Designing a nanobody against a cyanobacterial DUF4926 protein

A leucine on a beta strand, greasy amid many acidic side chains, was the most distinctive residue of this site on a DUF4926 domain-containing protein from Cyanobacteriota. All structures and binding effects described here came from computation, not from measurement.

Target sequence: MIEPQLFDVIELLVDLPEFNLSLGARGAIVDCYSDGNYEIEFSDRDGETIALCTLSSNQFVVVWQAQTKRWLLVSEQLATVVDRLSEEEQKQVLNFALSLCQK

Starting nanobody: EVQLVESGGGLVQPGGSLRLSCAASGFNFSMFAMSWVRQAPGKGLEWVATIFSRGSRTDYVDSVQGRFTISRDNAKKSLYLQMNSLRAEDTAVYYCARGGSGRRRRNLDNIKRGQGTLVTVSS

Computed backbone of the complex, before any changes:
Amino acid sequence: MIEPQLFDVIELLVDLPEFNLSLGARGAIVDCYSDGNYEIEFSDRDGETIALCTLSSNQFVVVWQAQTKRWLLVSEQLATVVDRLSEEEQKQVLNFALSLCQK
Amino acid sequence: EVQLVESGGGLVQPGGSLRLSCAASGFNFSMFAMSWVRQAPGKGLEWVATIFSRGSRTDYVDSVQGRFTISRDNAKKSLYLQMNSLRAEDTAVYYCARGGSGRRRRNLDNIKRGQGTLVTVSS
């Protein structure tokens, strides 16, 4: 299982109004904590730091993996998000995906 | 309501030491990186130091590296700055600030900060 690692780029799955950050904002992991939390640095397009805070892994998804220097596939991101859902919610996602497969 | 209250400033001779404290309330202190920023008379805000949410890393402006130490106590919701080998150019109002900064945040005017504590380094 791929775990978030130092210098990975992440994308928020929640709004963080205390930081004026919205769902979809991207940041970088700048420290990893043993309890499954991470220090994240969010920057604007000029590279200026706009937030530096601790987040839990269920508040984001990794989109770029530093160790391999590659963007993660949408399927890899989806697997991470789906794993956090209830079994009933997972069935809903599966049913939706199956409907997209039909002609 | 977010509150940051600094204390520990005063008058000290060059080469002396001071320890600043900041009491934080109204937010989840352990979730945020914290910083000290300062404002010398007639100057703009200058970033001094930042500490990560868990205290795992610290960073300092070059002019204070090796002389100042930032620390935090998350249980007491407190931020500290130990200032040693003080110089006249360290004279400023020092502010406890919520959020990280470092060399990559150039505009500090909107950083959430307290009212400040005055440090005067003079013979």

Residues were numbered sequentially along each chain, not by an antibody scheme. Initially, the binder's CDR1 lay against target E18 and F19 and paired backbones with L52 and T54. CDR2 covered target V30, D31, Y33, E39 and L52, while the arginines of CDR3 reached target E41 and E48.

The first step changed R to K at position 54 and G to K at position 100. Binder R54 had rested on target Y33 and formed a salt bridge with D35, while G100 grazed target T49 and L52. The result was a poorer predicted binder. K54 kept the arginine's contacts and K100 hydrogen-bonded to the target T49 backbone, but binder R106 lost its salt bridge to E48. Neither change could be blamed separately.

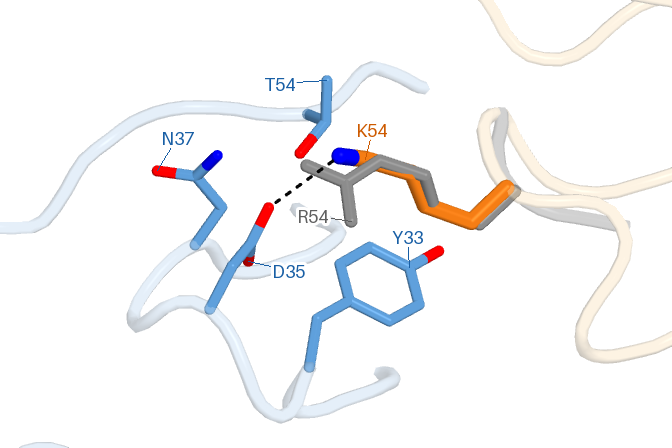
R to K at position 54, with the old side chain gray, the new one orange and target Y33, D35, N37 and T54 blue. These views use one predicted model apiece and draw its polar contacts as dashes; the discussion ignores those that don't recur across predictions.

Again from the starting design, step two changed F to R at position 52 and R to T at position 106. Binder F52 had packed against target V30, D31, E39 and L52, and R106 had held target E48 through both backbone and charge. Together the changes were predicted to be severely damaging. No reliable pose emerged, perhaps because aromatic packing and a salt bridge were removed at once.

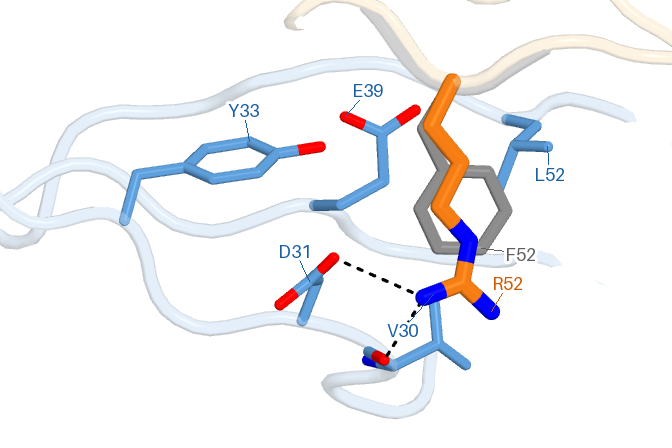
F to R at position 52, among target V30, D31, Y33, E39 and L52.

In CDR3, R to H at position 104 came with R to K at position 105. The first arginine had formed a salt bridge with target E41, and the second had leaned on E48. The pair was predicted to be tolerated, without gain, and was not kept. Both new residues only brushed the target, but binder S101 gained a hydrogen bond to T49 and R106 settled against target D46 and E48, which may have compensated.

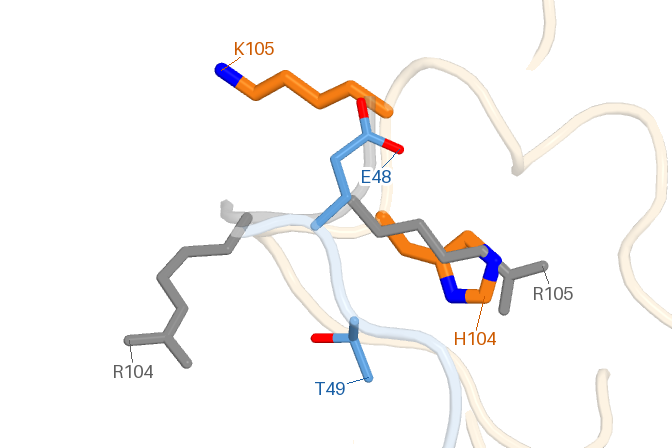
R to H at position 104 and R to K at position 105 near target E48 and T49, with the old binder laid onto the new pose.

Step four isolated R to K at position 105, where the arginine lay against target E48. This was neither a better nor a poorer predicted binder, so the starting design stood. The lysine added a salt bridge to E48 and a hydrogen bond to the target T49 backbone, while binder R106 lost its own bridge to E48, apparently an even trade.

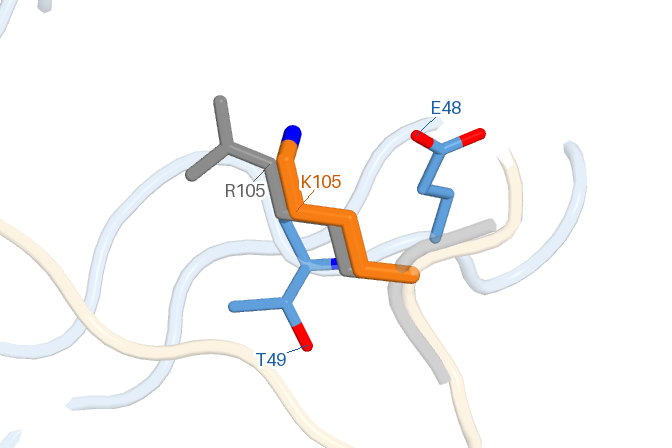
R to K at position 105, beside target E48 and T49.

Next came F to Y at position 32 with F to R at position 52. Binder F32 had touched target E18 and F19, and F52 had covered the patch around target V30 and L52. A far poorer predicted binder resulted, with no dependable placement. Suspicion fell on the arginine, shared with step two, although the tyrosine's effect was not separated.

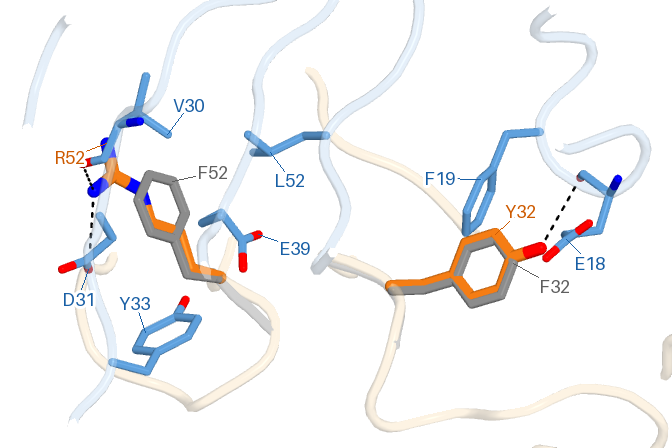
F to R at position 52 and F to Y at position 32, with target E18, F19, V30, E39 and L52.

Step six changed R to K at position 104 and R to H at position 106, whose arginines had paired with target E41 and E48 respectively. The changes were predicted to be tolerated but were not carried forward. Both salt bridges disappeared: K104 merely skimmed target G47 and E48, while H106 retained the backbone hydrogen bond to E48. These charge pairs seemed to contribute little.

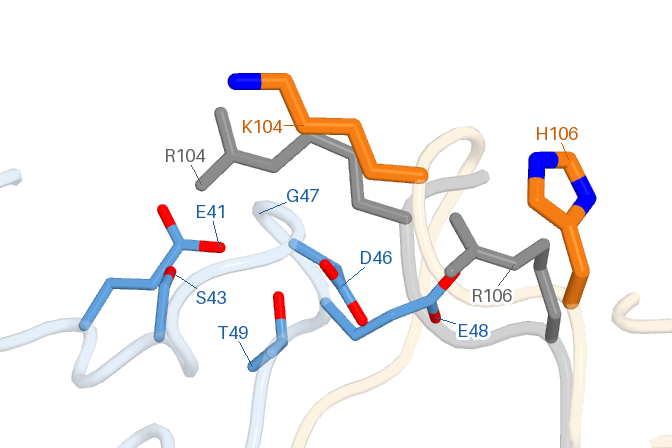
R to K at position 104 and R to H at position 106, near target E41, D46, G47 and E48.

In CDR2, F to W at position 52 accompanied R to F at position 57. Binder F52 had sat on target V30, D31, E39 and L52, whereas R57 scarcely reached V30 and D31. This combination was predicted to be highly damaging, and the complex could not be modelled with confidence. Tryptophan may have been too bulky, though removing a positive charge near acidic D31 could also have mattered.

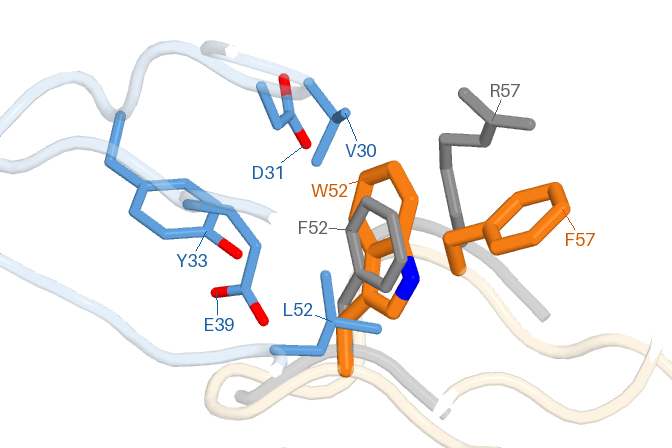
F to W at position 52 and R to F at position 57, with target V30, D31, Y33, E39 and L52.

Step eight changed R to I at position 98, which had made only glancing contact with target E18. The variant was a much poorer predicted binder and had no trustworthy pose. The contacts did not explain this; the arginine might have supported the shape of CDR3 from its base.

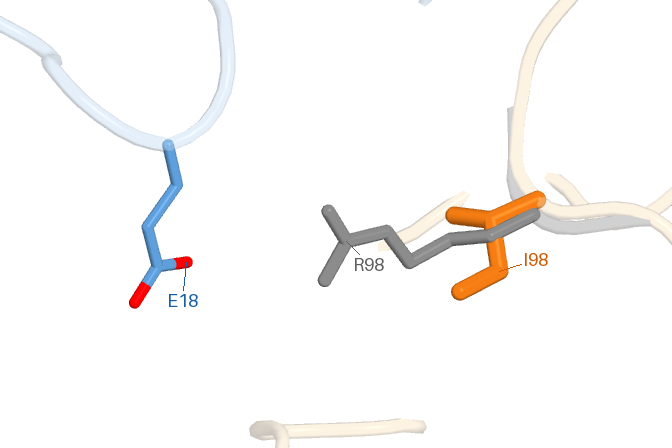
R to I at position 98 near target E18, with the variant laid onto the earlier design's pose.

Step nine combined F to W at position 32 with G to L at position 100. The phenylalanine had rested on target E18 and F19, and the glycine had grazed T49 and L52. This was a better predicted binder and became the best design so far. W32 packed against target F19, while L100 still made little contact. Binder G99 gained a backbone hydrogen bond with target L52, and R105 engaged target E48 and T49 as R106 lost its salt bridge. A broader ring or a less flexible CDR3 could have helped, but neither was tested alone.

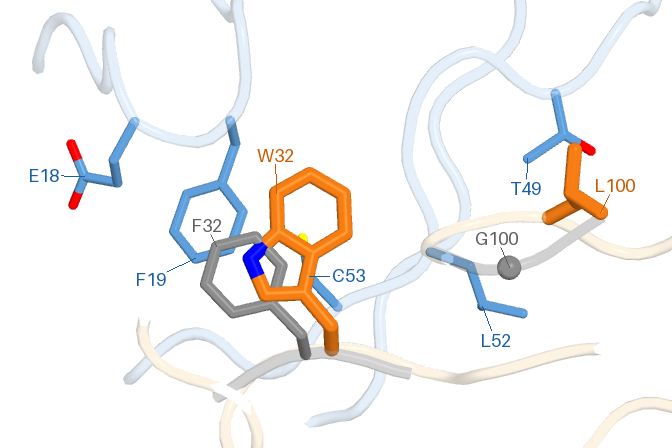
F to W at position 32 and G to L at position 100, with target E18, F19, T49 and L52.

On that new background, S to K at position 101 replaced a serine lightly touching target E41, T49 and L52. It was predicted to be tolerated, with no real benefit, and was set aside. K101 lay against target L52 and bonded to T49 through its backbone. Binder R104 gained a salt bridge to target E48 while R105 and R106 lost bonds there, so gains and losses probably cancelled.

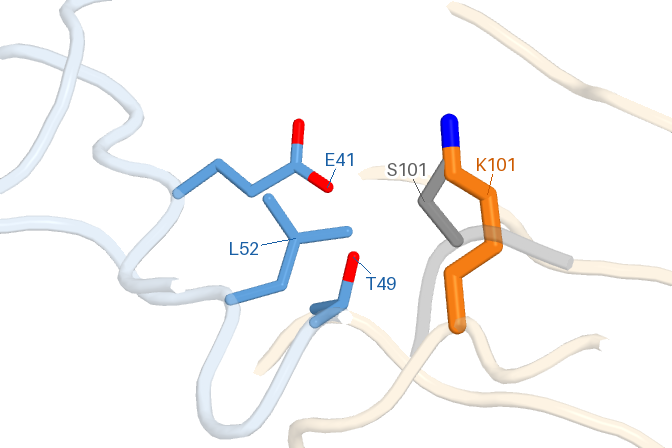
S to K at position 101, beside target E41, T49 and L52.

Step eleven changed A to K at position 33 and R to K at position 105. Binder A33 had nestled against target L52, backbone bonded to backbone, and R105 had held target E48 and T49. The pair was predicted to be very damaging, leaving no credible pose. Since K105 had been tolerated earlier, the likelier cause was a long side chain crowding the backbone pairing at position 33.

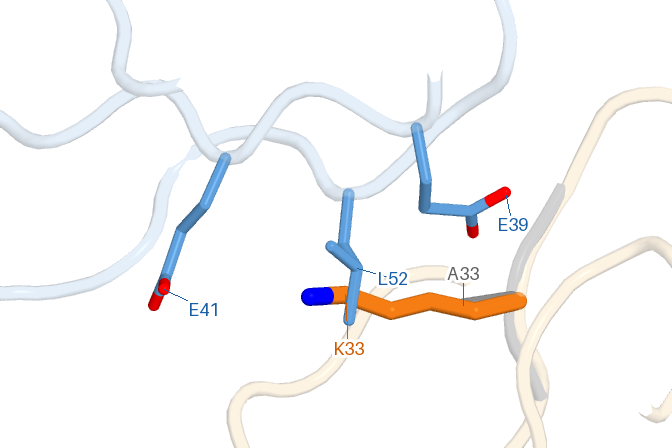
A to K at position 33 near target E39, E41 and L52, with the variant laid onto the earlier design's pose.

A to M at position 33 was then joined by S to V at position 53. The alanine had paired with target L52, and the serine had hydrogen-bonded to target E39 and T54. The outcome was a far poorer predicted binder whose placement was uncertain. Methionine may have been too large, and valine lacked the serine's hydroxyl; either could have been responsible.

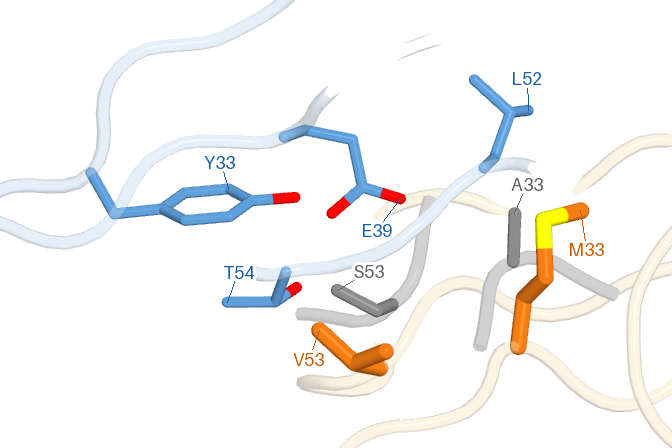
S to V at position 53 and A to M at position 33, with target Y33, E39, L52 and T54.

Step thirteen changed G to P at position 99 and R to K at position 104. The glycine had bonded to the backbone of target L52, while the arginine hardly met target G47. The changes were predicted to be damaging. P99 packed against L52 without that bond, K104 found no lasting partner, and binder R105 lost its bonds to target E48 and T49. Proline, which lacks an amide hydrogen and restricts the backbone, was the more plausible cause.

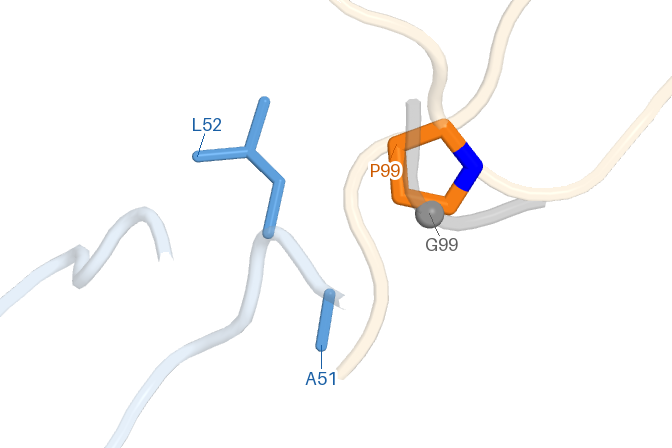
G to P at position 99, beside target A51 and L52.

Step fourteen made a single change, F to K at position 52, replacing the ring that lay across target V30, D31, E39 and L52. It was predicted to be severely damaging, and no convincing complex formed. Despite the nearby acids, a flexible positive side chain apparently could not replace a flat hydrophobic face.

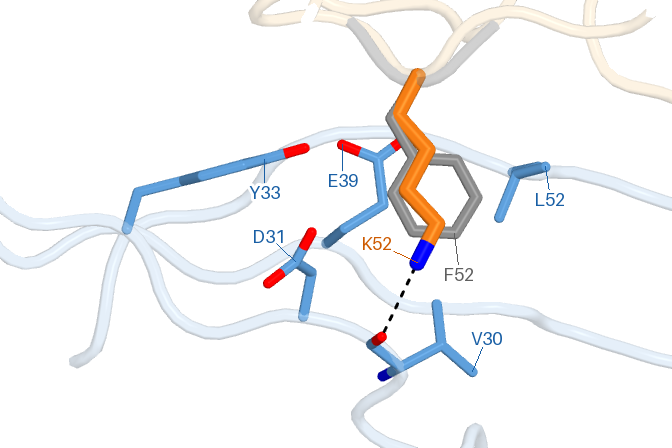
F to K at position 52, among target V30, D31, Y33, E39 and L52.

W to F at position 32 was next paired with F to R at position 52. Binder W32 had touched target F19, and F52 had occupied the patch between target V30 and L52. This gave a much poorer predicted binder with no reliable pose. Loss of F52 probably dominated, as every variant lacking it had fared similarly, though the smaller ring at position 32 may have contributed.

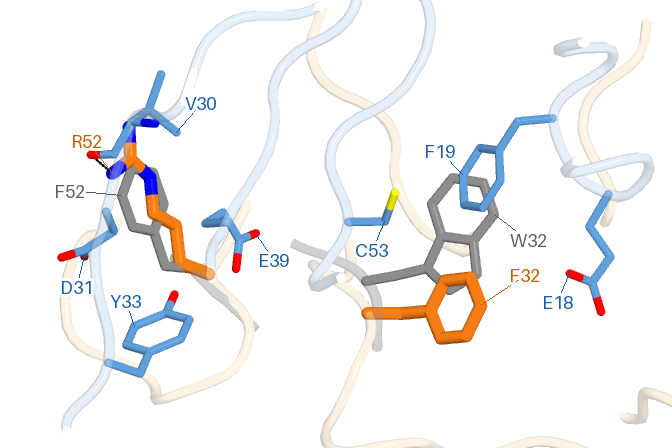
F to R at position 52 and W to F at position 32, with target E18, F19, V30, D31 and E39.

Step sixteen changed M to I at position 31, where methionine had packed against target F19 and T54 and bonded to the T54 backbone. Predicted to be advantageous, the change joined W32 and L100 in the best design so far. Isoleucine kept the same contacts and binder W32 gained packing on target E18, although R105 and R106 lost bonds to target E48. The contacts gave no clear explanation, but a stiffer, branched side chain may have steadied CDR1.

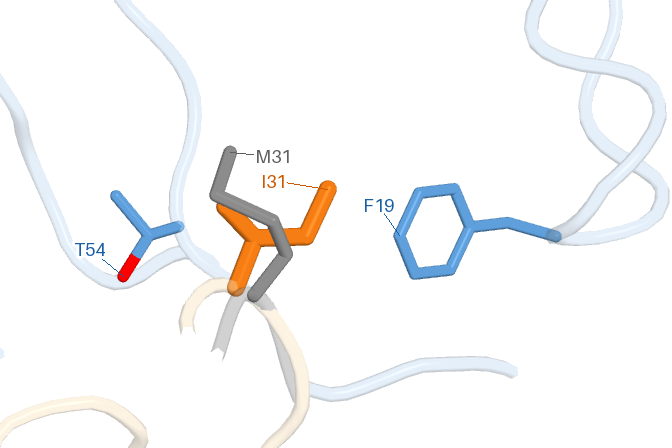
M to I at position 31, beside target F19 and T54.

From there, S to K at position 101 was combined with G to R at position 102. The serine had brushed target T49 and L52, and the glycine had no consistent contact. A better predicted binder emerged, and both changes were kept. K101 packed against target L52 and E41, forming a salt bridge with the latter, while R102 only grazed target E48. Binder R103, R104 and R105 gained contacts with E48, and G99 lost its bond to target L52. Because K101 alone had made no difference earlier, the gain may have depended on R102 or the I31 background.

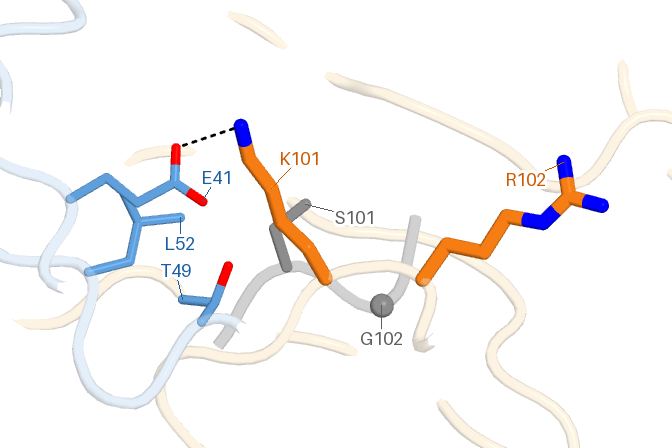
S to K at position 101 and G to R at position 102, with target E41, T49 and L52.

Step eighteen changed I to M at position 31 and W to F at position 32. The isoleucine had lain against target F19 and T54, and the tryptophan against E18 and F19. The double reversion was predicted to be strongly damaging and was discarded. F32 touched the same residues, but M31 kept only its backbone bond to T54. Binder K101, R105 and R106 also lost contacts with target L52, E48 and D44 respectively, suggesting that CDR1 packing helped position CDR3.

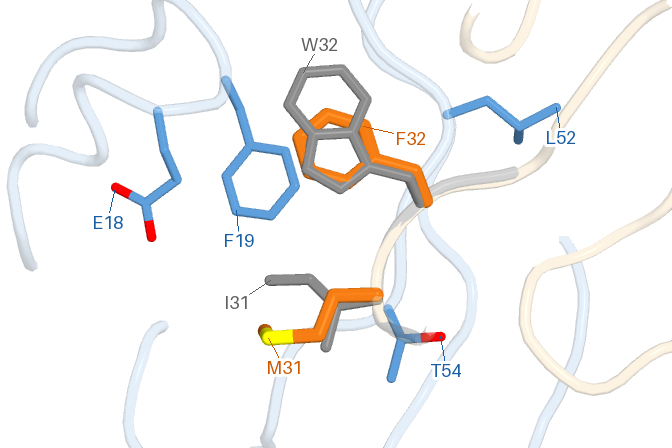
I to M at position 31 and W to F at position 32, with target E18, F19, L52 and T54.

The best design overall came from step seventeen. Carrying I31, W32, L100, K101 and R102, it was a far better predicted binder than the start, with a confidently modelled interface.

Final sequence: EVQLVESGGGLVQPGGSLRLSCAASGFNFSIWAMSWVRQAPGKGLEWVATIFSRGSRTDYVDSVQGRFTISRDNAKKSLYLQMNSLRAEDTAVYYCARGLKRRRRRNLDNIKRGQGTLVTVSS

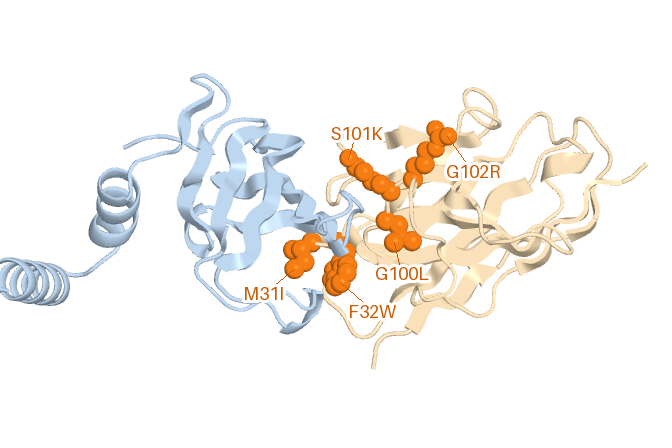
The whole final complex, with the target pale blue, the binder pale orange and side chains that differ from the start as orange spheres.

Overall, the predictions favored hydrophobic packing and backbone pairing, bordered by positive charge. In CDR1, that meant branched I31 together with the large W32 ring against target F19, and a small A33 beside target L52. In CDR2, it meant phenylalanine at position 52, with S53 and S56 supplying hydrogen bonds and R54 meeting target D35, although those polar residues were never changed alone. In CDR3, the predictions favored keeping R98 and, after L100, a basic stretch including K101 and R102 facing target E41, D44, D46 and E48; the arginines at positions 104 to 106 tolerated some conservative replacements. The changes to avoid were replacing F52, even with a positive charge, putting isoleucine at position 98 and, on the evidence of paired changes, enlarging A33, removing the S53 hydroxyl or placing proline at position 99.